# Antibody Fv substitutions against a bacterial DUF1918 domain-containing protein

Target sequence: MSMQRIRDYYGVPAKRGMRVTVDGKPGVITGTTRGPMHLRVRFDHAPKHTIPAHPTWEVEYNNPETETTP

Starting Fv: VH: EVQLVESGGGLVQPGGSLRLSCAASGFTISSYHMHWVRQAPGKGLEWVAEFSRNGGVTYYADSVKGRFTISADTSKNTAYLQMNSLRAEDTAVYYCARLGDKPPSPLGSGGFDYWGQGTLVTVSS VL: DIQMTQSPSSLSASVGDRVTITCRASQSDFTLVAWYQQKPGKAPKLLIYSNDYLQSGVPSRFSGSRSGTDFTLTISSLQPEDFATYYCQQEDDGLWTFGQGTKVEIK

Predicted complex (target, then binder):
Amino acid sequence: MSMQRIRDYYGVPAKRGMRVTVDGKPGVITGTTRGPMHLRVRFDHAPKHTIPAHPTWEVEYNNPETETTP
Amino acid sequence: EVQLVESGGGLVQPGGSLRLSCAASGFTISSYHMHWVRQAPGKGLEWVAEFSRNGGVTYYADSVKGRFTISADTSKNTAYLQMNSLRAEDTAVYYCARLGDKPPSPLGSGGFDYWGQGTLVTVSS
Amino acid sequence: DIQMTQSPSSLSASVGDRVTITCRASQSDFTLVAWYQQKPGKAPKLLIYSNDYLQSGVPSRFSGSRSGTDFTLTISSLQPEDFATYYCQQEDDGLWTFGQGTKVEIK
Repeated sequence: MSMQRIRDYYGVPAKRGMRVTVDGKPGVITGTTRGPMHLRVRFDHAPKHTIPAHPTWEVEYNNPETETTP
Repeated sequence: EVQLVESGGGLVQPGGSLRLSCAASGFTISSYHMHWVRQAPGKGLEWVAEFSRNGGVTYYADSVKGRFTISADTSKNTAYLQMNSLRAEDTAVYYCARLGDKPPSPLGSGGFDYWGQGTLVTVSS
Repeated sequence: DIQMTQSPSSLSASVGDRVTITCRASQSDFTLVAWYQQKPGKAPKLLIYSNDYLQSGVPSRFSGSRSGTDFTLTISSLQPEDFATYYCQQEDDGLWTFGQGTKVEIK
């Protein structure tokens, strides 16, 4: 499963290393799952594990270019 | 109210073509992954094809690859299955179905939550 | 060919019985299974999705569970309207597969 398939299938800007918020919990995309088309996310609160996350279930894709700068 | 209504089935000779339609109401078809599933008389369910919600990708069962094409017309809120080079083993009731877009958790996925009534395709000499 | 192995192919049961239908998936790591009910002449109806989530409007006597690569649909107390054919389903890398079905008949 490639990240490009996830982007094309769901219409999301996912990429490895991108920061995301899943249901209000921050983390980083580390890859994709085998089987169902899910992302793998390492959450800041549980950094020892990567967890499957559905690409459109309460996910905010945090594009660095959209961050507010002073 | 969500509804899916298939049409376009009928009797066709081997090698012929048919185009099935799946008219959707109660939701915007481009917002959902749409599927065709078929069932030969007295047999089980067989997944046929998928059209992704943003139109970015299609998937096909090996049994129909190269012969069937799934598409959609968002202005008519309708999905299509173009079936070419039909064979006797393509005889089935063809259903269209919608994949639910609200998984119950980040670890979950939807199921096919709405189906049409089906349309019969008979491929016979 | 990706297939789910569904068992049994048919069973006979009485109203009030506990009924169990099993599907075996080829991998145990990350698999999501849905279950459908189909009555003759009708389209399938979604019962369970994401292994164990009950679809809205489906009676609570239906439940799903997982043990390793075995996924189970249970009807805790069979009712007259539950005589039907049941199918499991999974998706693997964009390919969708149904089990071959289990016909539940009145004894």

All structures and binding changes described here came from computation, not experiment.

## CDR-H3, CDR-L3 and neighboring loops

The first candidate carried S to G at position H:105 and E to F at position L:91 (H: and L: mark the binder's chains, each numbered sequentially; target residues have no prefix). It was predicted to bind much more weakly than the starting design, which remained the incumbent. H:S105 had grazed W57, and L:E91 had lain beside G35, P36 and M37. The candidate could not be placed reliably, leaving the cause uncertain.

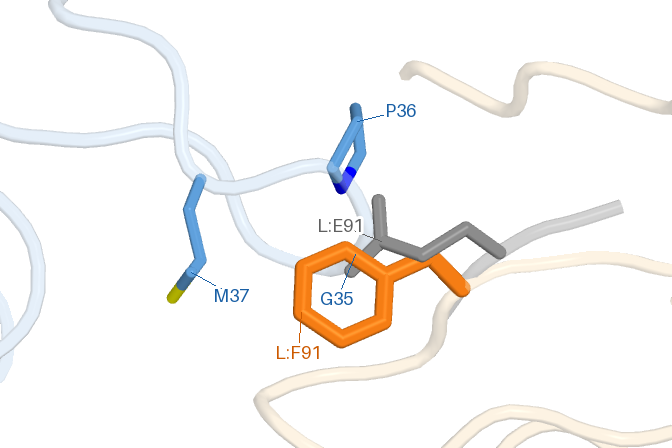
E to F at position L:91 near G35, P36 and M37, with the old side chain gray, the new one orange and target residues blue. The close-ups each come from a single predicted structure, whose polar contacts are dashed; a bond that most other predictions lack is treated as absent in the text.

Predicted affinity decreased with H to V at position H:33, G to Y at H:108, D to T at L:92 and D to I at L:93. The first three kept their respective contacts with Y9, H38 and G35. L:I93 packed against Y9, Y10, P36 and M37 but lost the aspartate's salt bridge to R5 and its backbone hydrogen bonds, possibly a poor exchange.

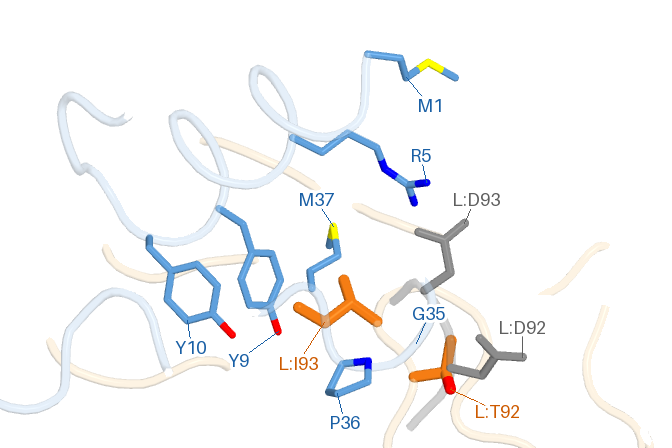
D to I at position L:93 and D to T at L:92, with R5, Y9, G35 and M37.

Combining R to Y at position H:53, N to Y at H:54, P to A at H:103 and P to V at H:106 was predicted to be strongly deleterious. No dependable binding mode emerged. Both prolines had rested on W57, so replacing them may have loosened CDR-H3, although the loss of the H:N54 hydrogen bond to the D8 backbone could also have mattered.

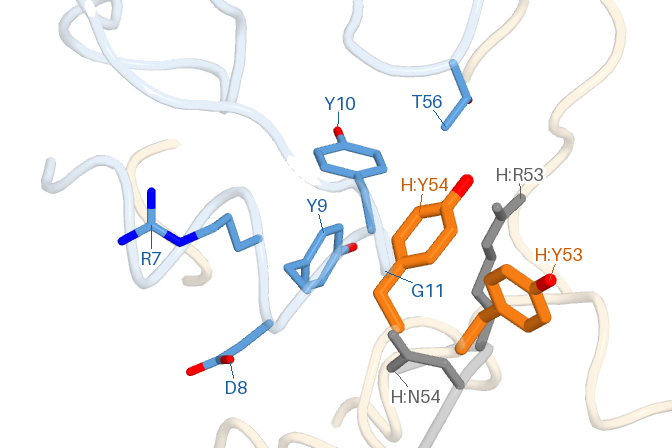
N to Y at position H:54 and R to Y at H:53, overlaid on the earlier pose near D8, Y9 and Y10.

With S to G at position H:105 and G to A at H:108, the Fv was predicted to bind more tightly and became the incumbent. H:A108 kept the backbone hydrogen bond to H38, while H:G105 only brushed H54 and W57. These nearly unchanged contacts did not explain the gain, but it suggested that the glutamate replacement had been the liability in the first candidate.

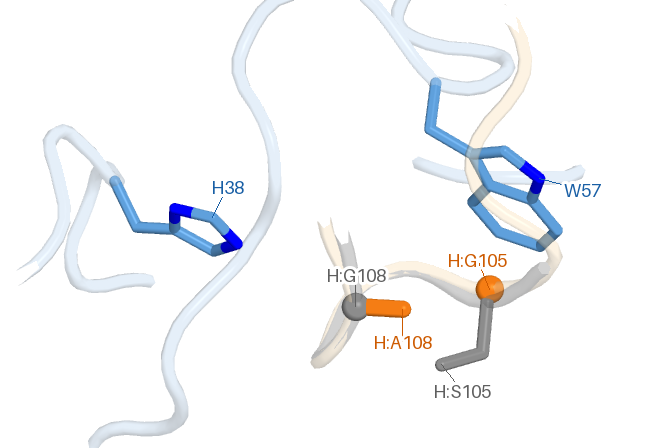
G to A at position H:108 and S to G at H:105, with H38 and W57.

Predicted affinity decreased sharply with P to Y at position H:106, S to F at H:109, F to Y at L:30 and E to D at L:91. The modelled placement was unreliable. Larger rings may have crowded the surface around H38 and H54, and the shorter aspartate may not have reached the M37 backbone, to which L:E91 had been hydrogen-bonded.

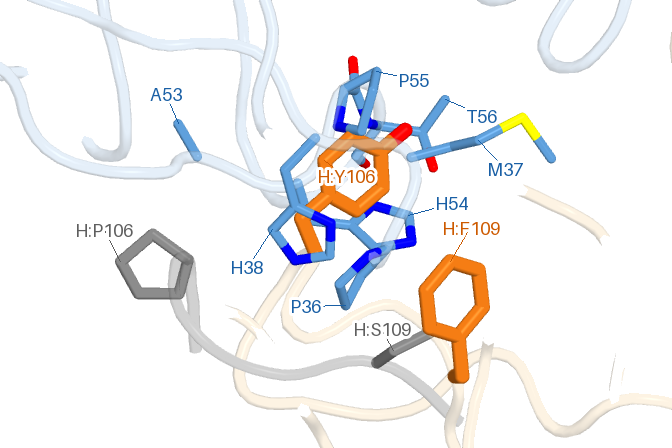
P to Y at position H:106 and S to F at H:109, overlaid on the earlier pose near H38, A53 and H54.

The next candidate, with P to G at position H:103, A to G at H:108, E to N at L:91 and D to N at L:93, was predicted to bind far more weakly. It yielded no credible complex. The original residues had hydrogen-bonded to W57, H38, M37 and G35, respectively, and the added glycines could have made CDR-H3 too flexible.

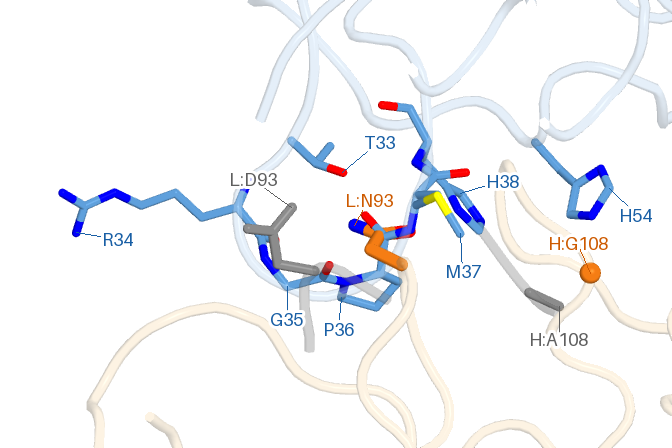
D to N at position L:93 and A to G at H:108, overlaid on the earlier pose near G35, M37 and H38.

Substituting E to Q at position H:50, P to F at H:106, F to L at L:30 and D to Y at L:92 greatly decreased predicted affinity. The changes reached across the site, from the hydrogen bond between H:E50 and Y9 to the packing of L:F30 on T33, P36, H38 and P52. Without a trustworthy structure, none could be singled out.

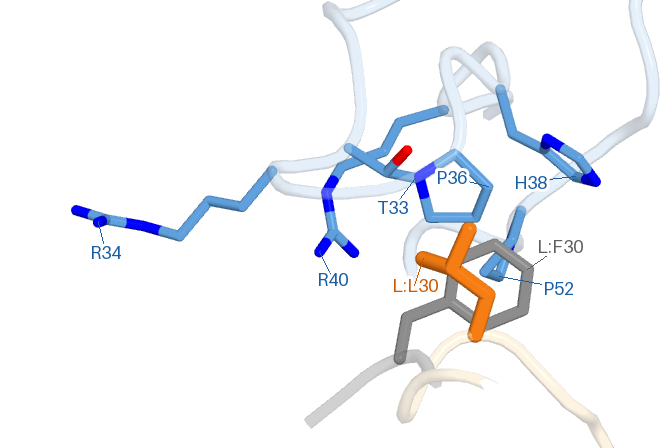
F to L at position L:30, with T33, P36, H38 and P52.

## The target's N-terminal helix and the P36–P52 surface

V to K at position H:57 with D to G at L:93 was predicted to be deleterious. The valine had packed on D8 and Y9, whereas the lysine touched only D8, without a salt bridge. L:G93 retained the backbone bond to G35 and added one to R5. H:N54 gained packing on Y9 and Y10, but H:S52 lost Y9 and H:Y59 lost M37, suggesting a less favorable seating of CDR-H2.

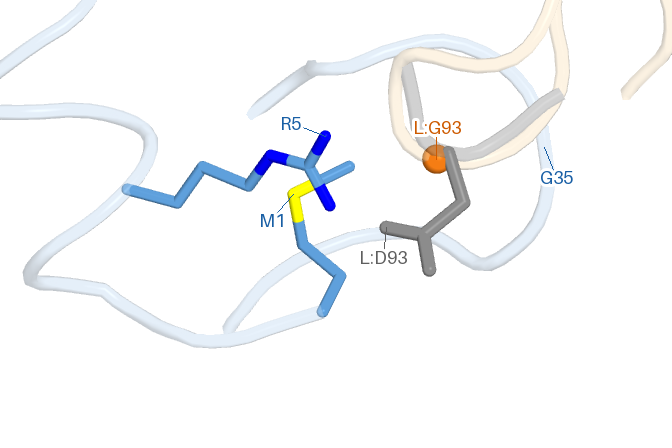
D to G at position L:93, with M1, R5 and G35.

A candidate bearing L to S at position H:107 and G to K at L:94 was predicted to bind more weakly. It adopted a different pose. H:S107 gave up the leucine's packing on P52 and made a backbone hydrogen bond to H45, while L:K94 reached H54, T56 and W57, rather than M37. The new contacts apparently did not compensate for the rearrangement.

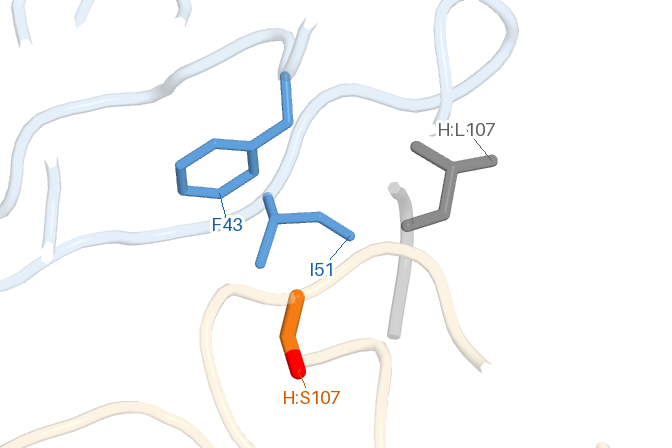
L to S at position H:107, with the old binder overlaid on the new pose near F43 and I51.

A large decrease in predicted affinity followed P to A at position H:104, F to Y at L:30, L to A at L:32 and G to L at L:94. No pose was convincing. L:F30 and L:L32 had both packed against P36, and altering them together may have disrupted that nonpolar contact.

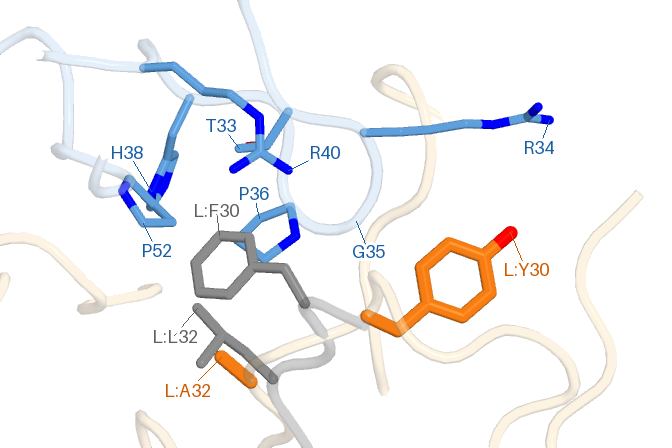
F to Y at position L:30 and L to A at L:32, with T33, P36, H38 and P52.

L to E at position H:107 with F to R at L:30 was predicted to be highly deleterious. Both new residues still touched P52, and L:R30 and H:S109 gained hydrogen bonds to H38. However, L:R30 no longer packed on P36 or H38, and H:V57 lost Y9. Placing charged groups against a nonpolar proline probably carried a desolvation cost.

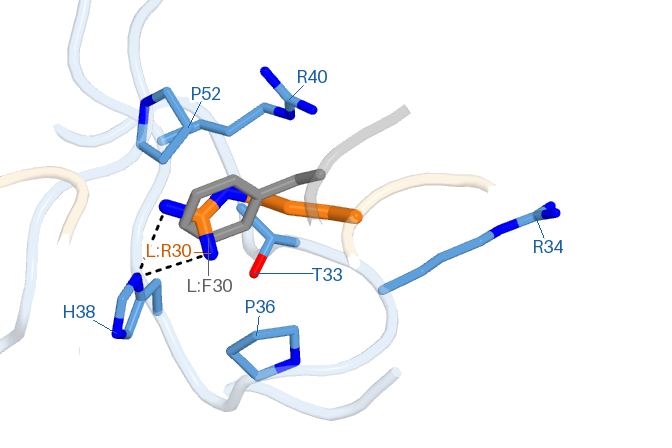
F to R at position L:30, with T33, P36, H38 and P52.

The Fv with Y to D at position H:59 and G to D at L:94 was predicted to bind much more weakly. Its orientation was uncertain. H:Y59 had covered R5, Y9 and M37, and L:G94 had also bordered M37, so the substitutions may have replaced useful ring packing with carboxylates beside a hydrophobic side chain.

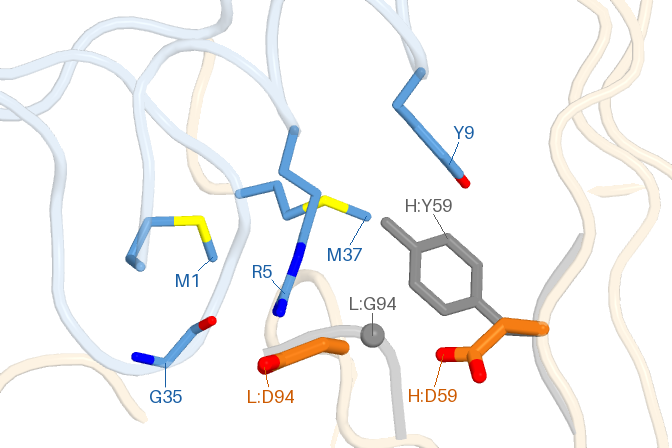
Y to D at position H:59 and G to D at L:94, overlaid on the earlier pose near R5, Y9 and M37.

## CDR-H2 and the loops around W57 and G35

Predicted affinity increased with G to I at position H:56, Y to H at H:59, P to V at H:104 and G to A at H:105, and all were carried forward. H:I56 packed on D8, which the glycine had hardly reached. H:H59 kept Y9 and M37 but no longer packed on R5, and the CDR-H3 pair stayed peripheral to W57. The added packing was a plausible contributor, though it was not tested alone.

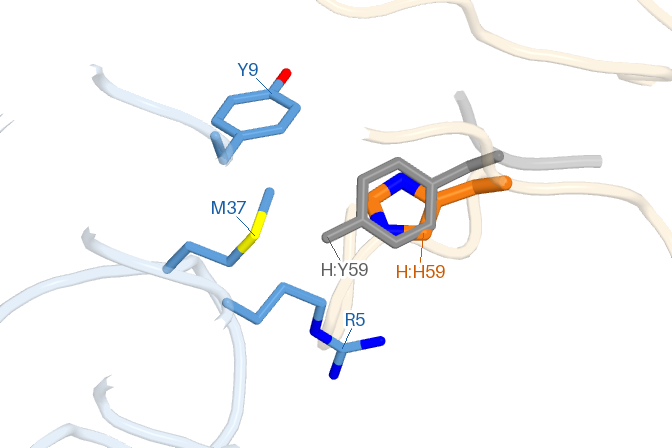
Y to H at position H:59, with R5, Y9 and M37.

H to Y at position H:59 together with P to F at H:106 decreased predicted affinity. The tyrosine regained R5, now with a hydrogen bond, but lost M37. H:F106 preserved the contacts with H54 and W57 and extended to V22, F43, I51, P52 and A53. This broader packing brought no net benefit, perhaps because the loop had lost proline's rigidity.

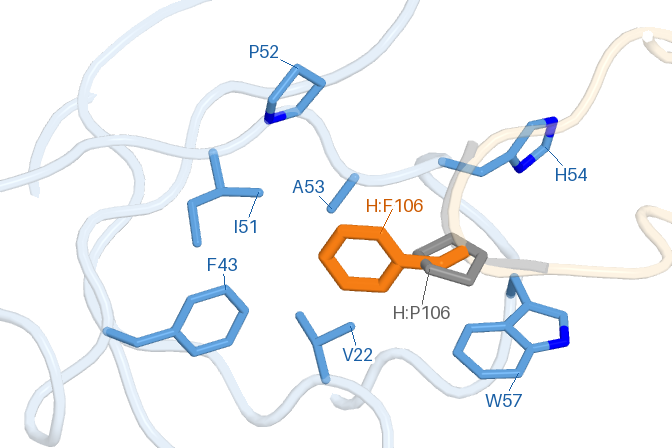
P to F at position H:106, with V22, F43, I51, P52 and W57.

The combination of H to Y at position H:59, A to G at H:105, D to E at L:93 and G to L at L:94 was predicted to bind far more weakly. It could not be positioned with confidence. The heavy-chain changes restored previously tolerated residues, which pointed toward CDR-L3. A longer acid may have disturbed the L:D93 salt bridge to R5, or leucine may have crowded M37.

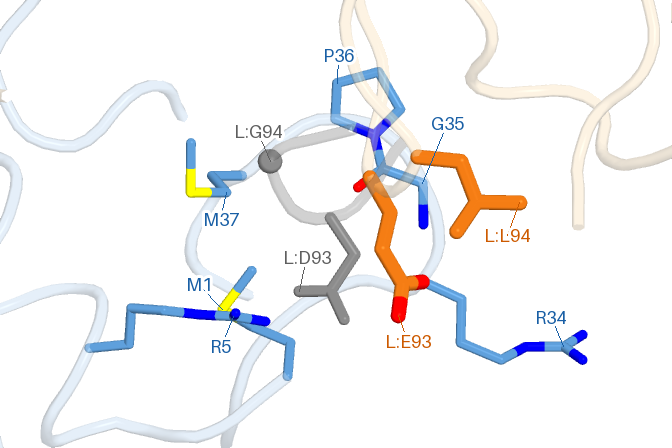
D to E at position L:93 and G to L at L:94, overlaid on the earlier pose near R5, G35 and M37.

N to L at position H:54 with D to N at L:92 was predicted to be beneficial, giving a new incumbent. H:L54 lost the hydrogen bond to the D8 backbone and lay loosely along D8 to G11. L:N92 still packed on G35 but no longer bonded to its backbone. Both bonds thus seemed dispensable, and the contacts left the gain unexplained.

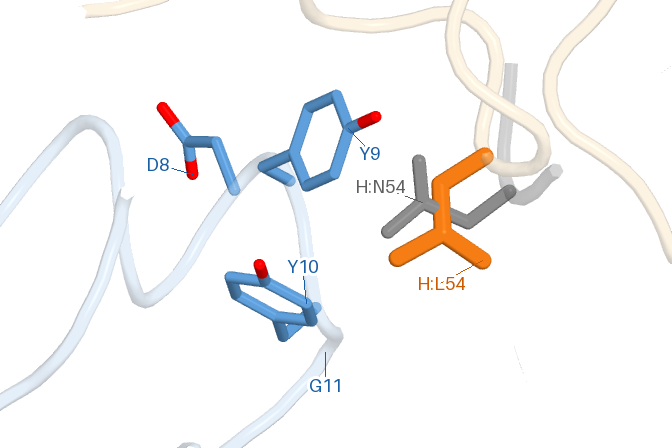
N to L at position H:54, with D8, Y9, Y10 and G11.

## The Y9 and P36 contacts

Predicted affinity decreased steeply with H to F at position H:33 and E to L at L:91. No reliable complex was obtained. H:H33 had packed on Y9, and L:E91 had packed on P36 and M37 while hydrogen-bonding to the M37 backbone. A leucine side chain could not supply that bond, a possible cause of the loss.

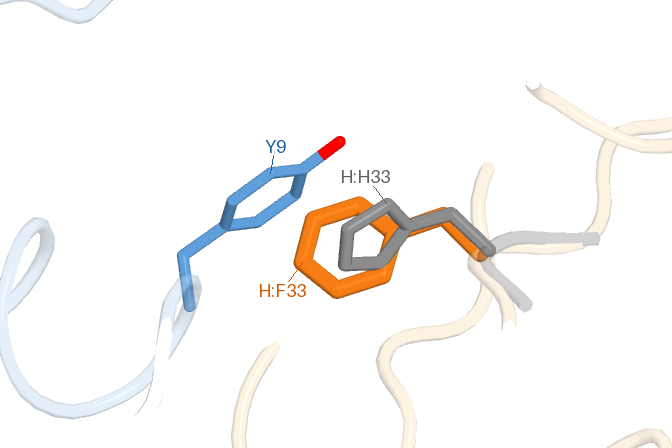
H to F at position H:33, overlaid on the earlier pose beside Y9.

The candidate with F to L at position L:30 and L to Y at L:32 was predicted to bind much more weakly. L:L30 kept T33, P36 and P52 but lost H38, which L:Y32 now touched alongside P36. The H:A108 backbone bond to H38 disappeared, as did the L:D29 contacts with R34. Relocating the aromatic ring appeared to unsettle neighboring interactions.

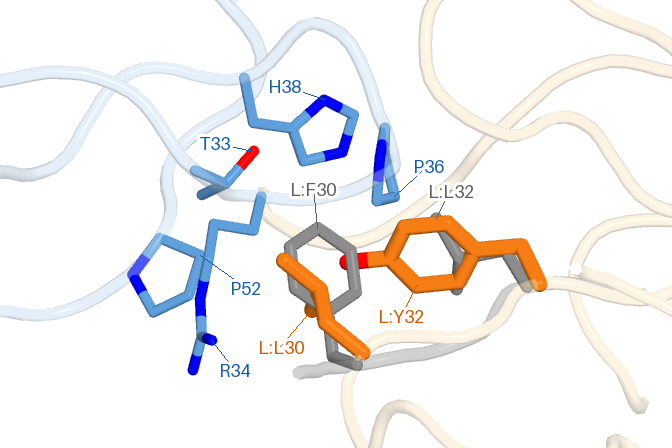
F to L at position L:30 and L to Y at L:32, with T33, R34, P36, H38 and P52.

## Final design and target preferences

The best design was predicted to bind far more tightly than the start, with a confidently modelled interface. It had acquired H:L54, H:I56, H:H59, H:V104, H:A105, H:A108 and L:N92.

Final Fv: VH: EVQLVESGGGLVQPGGSLRLSCAASGFTISSYHMHWVRQAPGKGLEWVAEFSRLGIVTHYADSVKGRFTISADTSKNTAYLQMNSLRAEDTAVYYCARLGDKPVAPLASGGFDYWGQGTLVTVSS VL: DIQMTQSPSSLSASVGDRVTITCRASQSDFTLVAWYQQKPGKAPKLLIYSNDYLQSGVPSRFSGSRSGTDFTLTISSLQPEDFATYYCQQENDGLWTFGQGTKVEIK

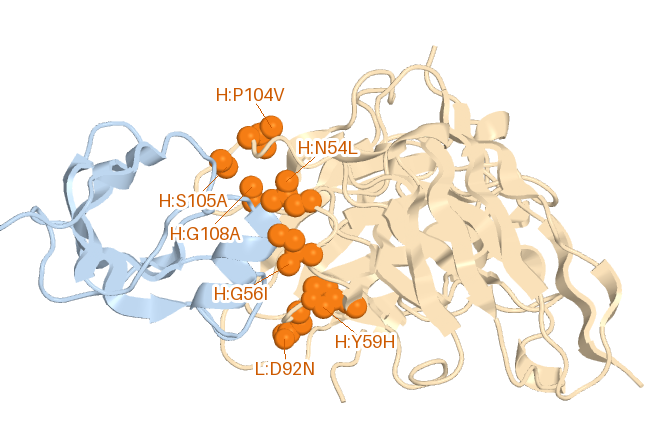
The final complex, with the target pale blue, the binder pale orange and the side chains that differ from the start as orange spheres.

The predictions favored enclosing Y9 with H:H33, H:E50, H:S52, H:V57 and a ring at H:59, with the glutamate supplying a hydrogen bond and aliphatic H:I56 covering D8. The P36–P52 surface preferred nonpolar partners: phenylalanine at L:30 and leucines at L:32 and H:107. Prolines at H:103 and H:106 suited W57, and a small residue at H:108 offered its backbone to H38. Acids were favored at L:91, where glutamate bonded to the M37 backbone, and at L:93, where aspartate paired with R5; L:D29 likewise paired with R40.

The predictions argued against charges beside P52, larger residues in place of L:G94, and replacing L:F30, L:E91, L:D93 or the prolines at H:103 and H:106. Because substitutions were always made in groups, these preferences remained inferences.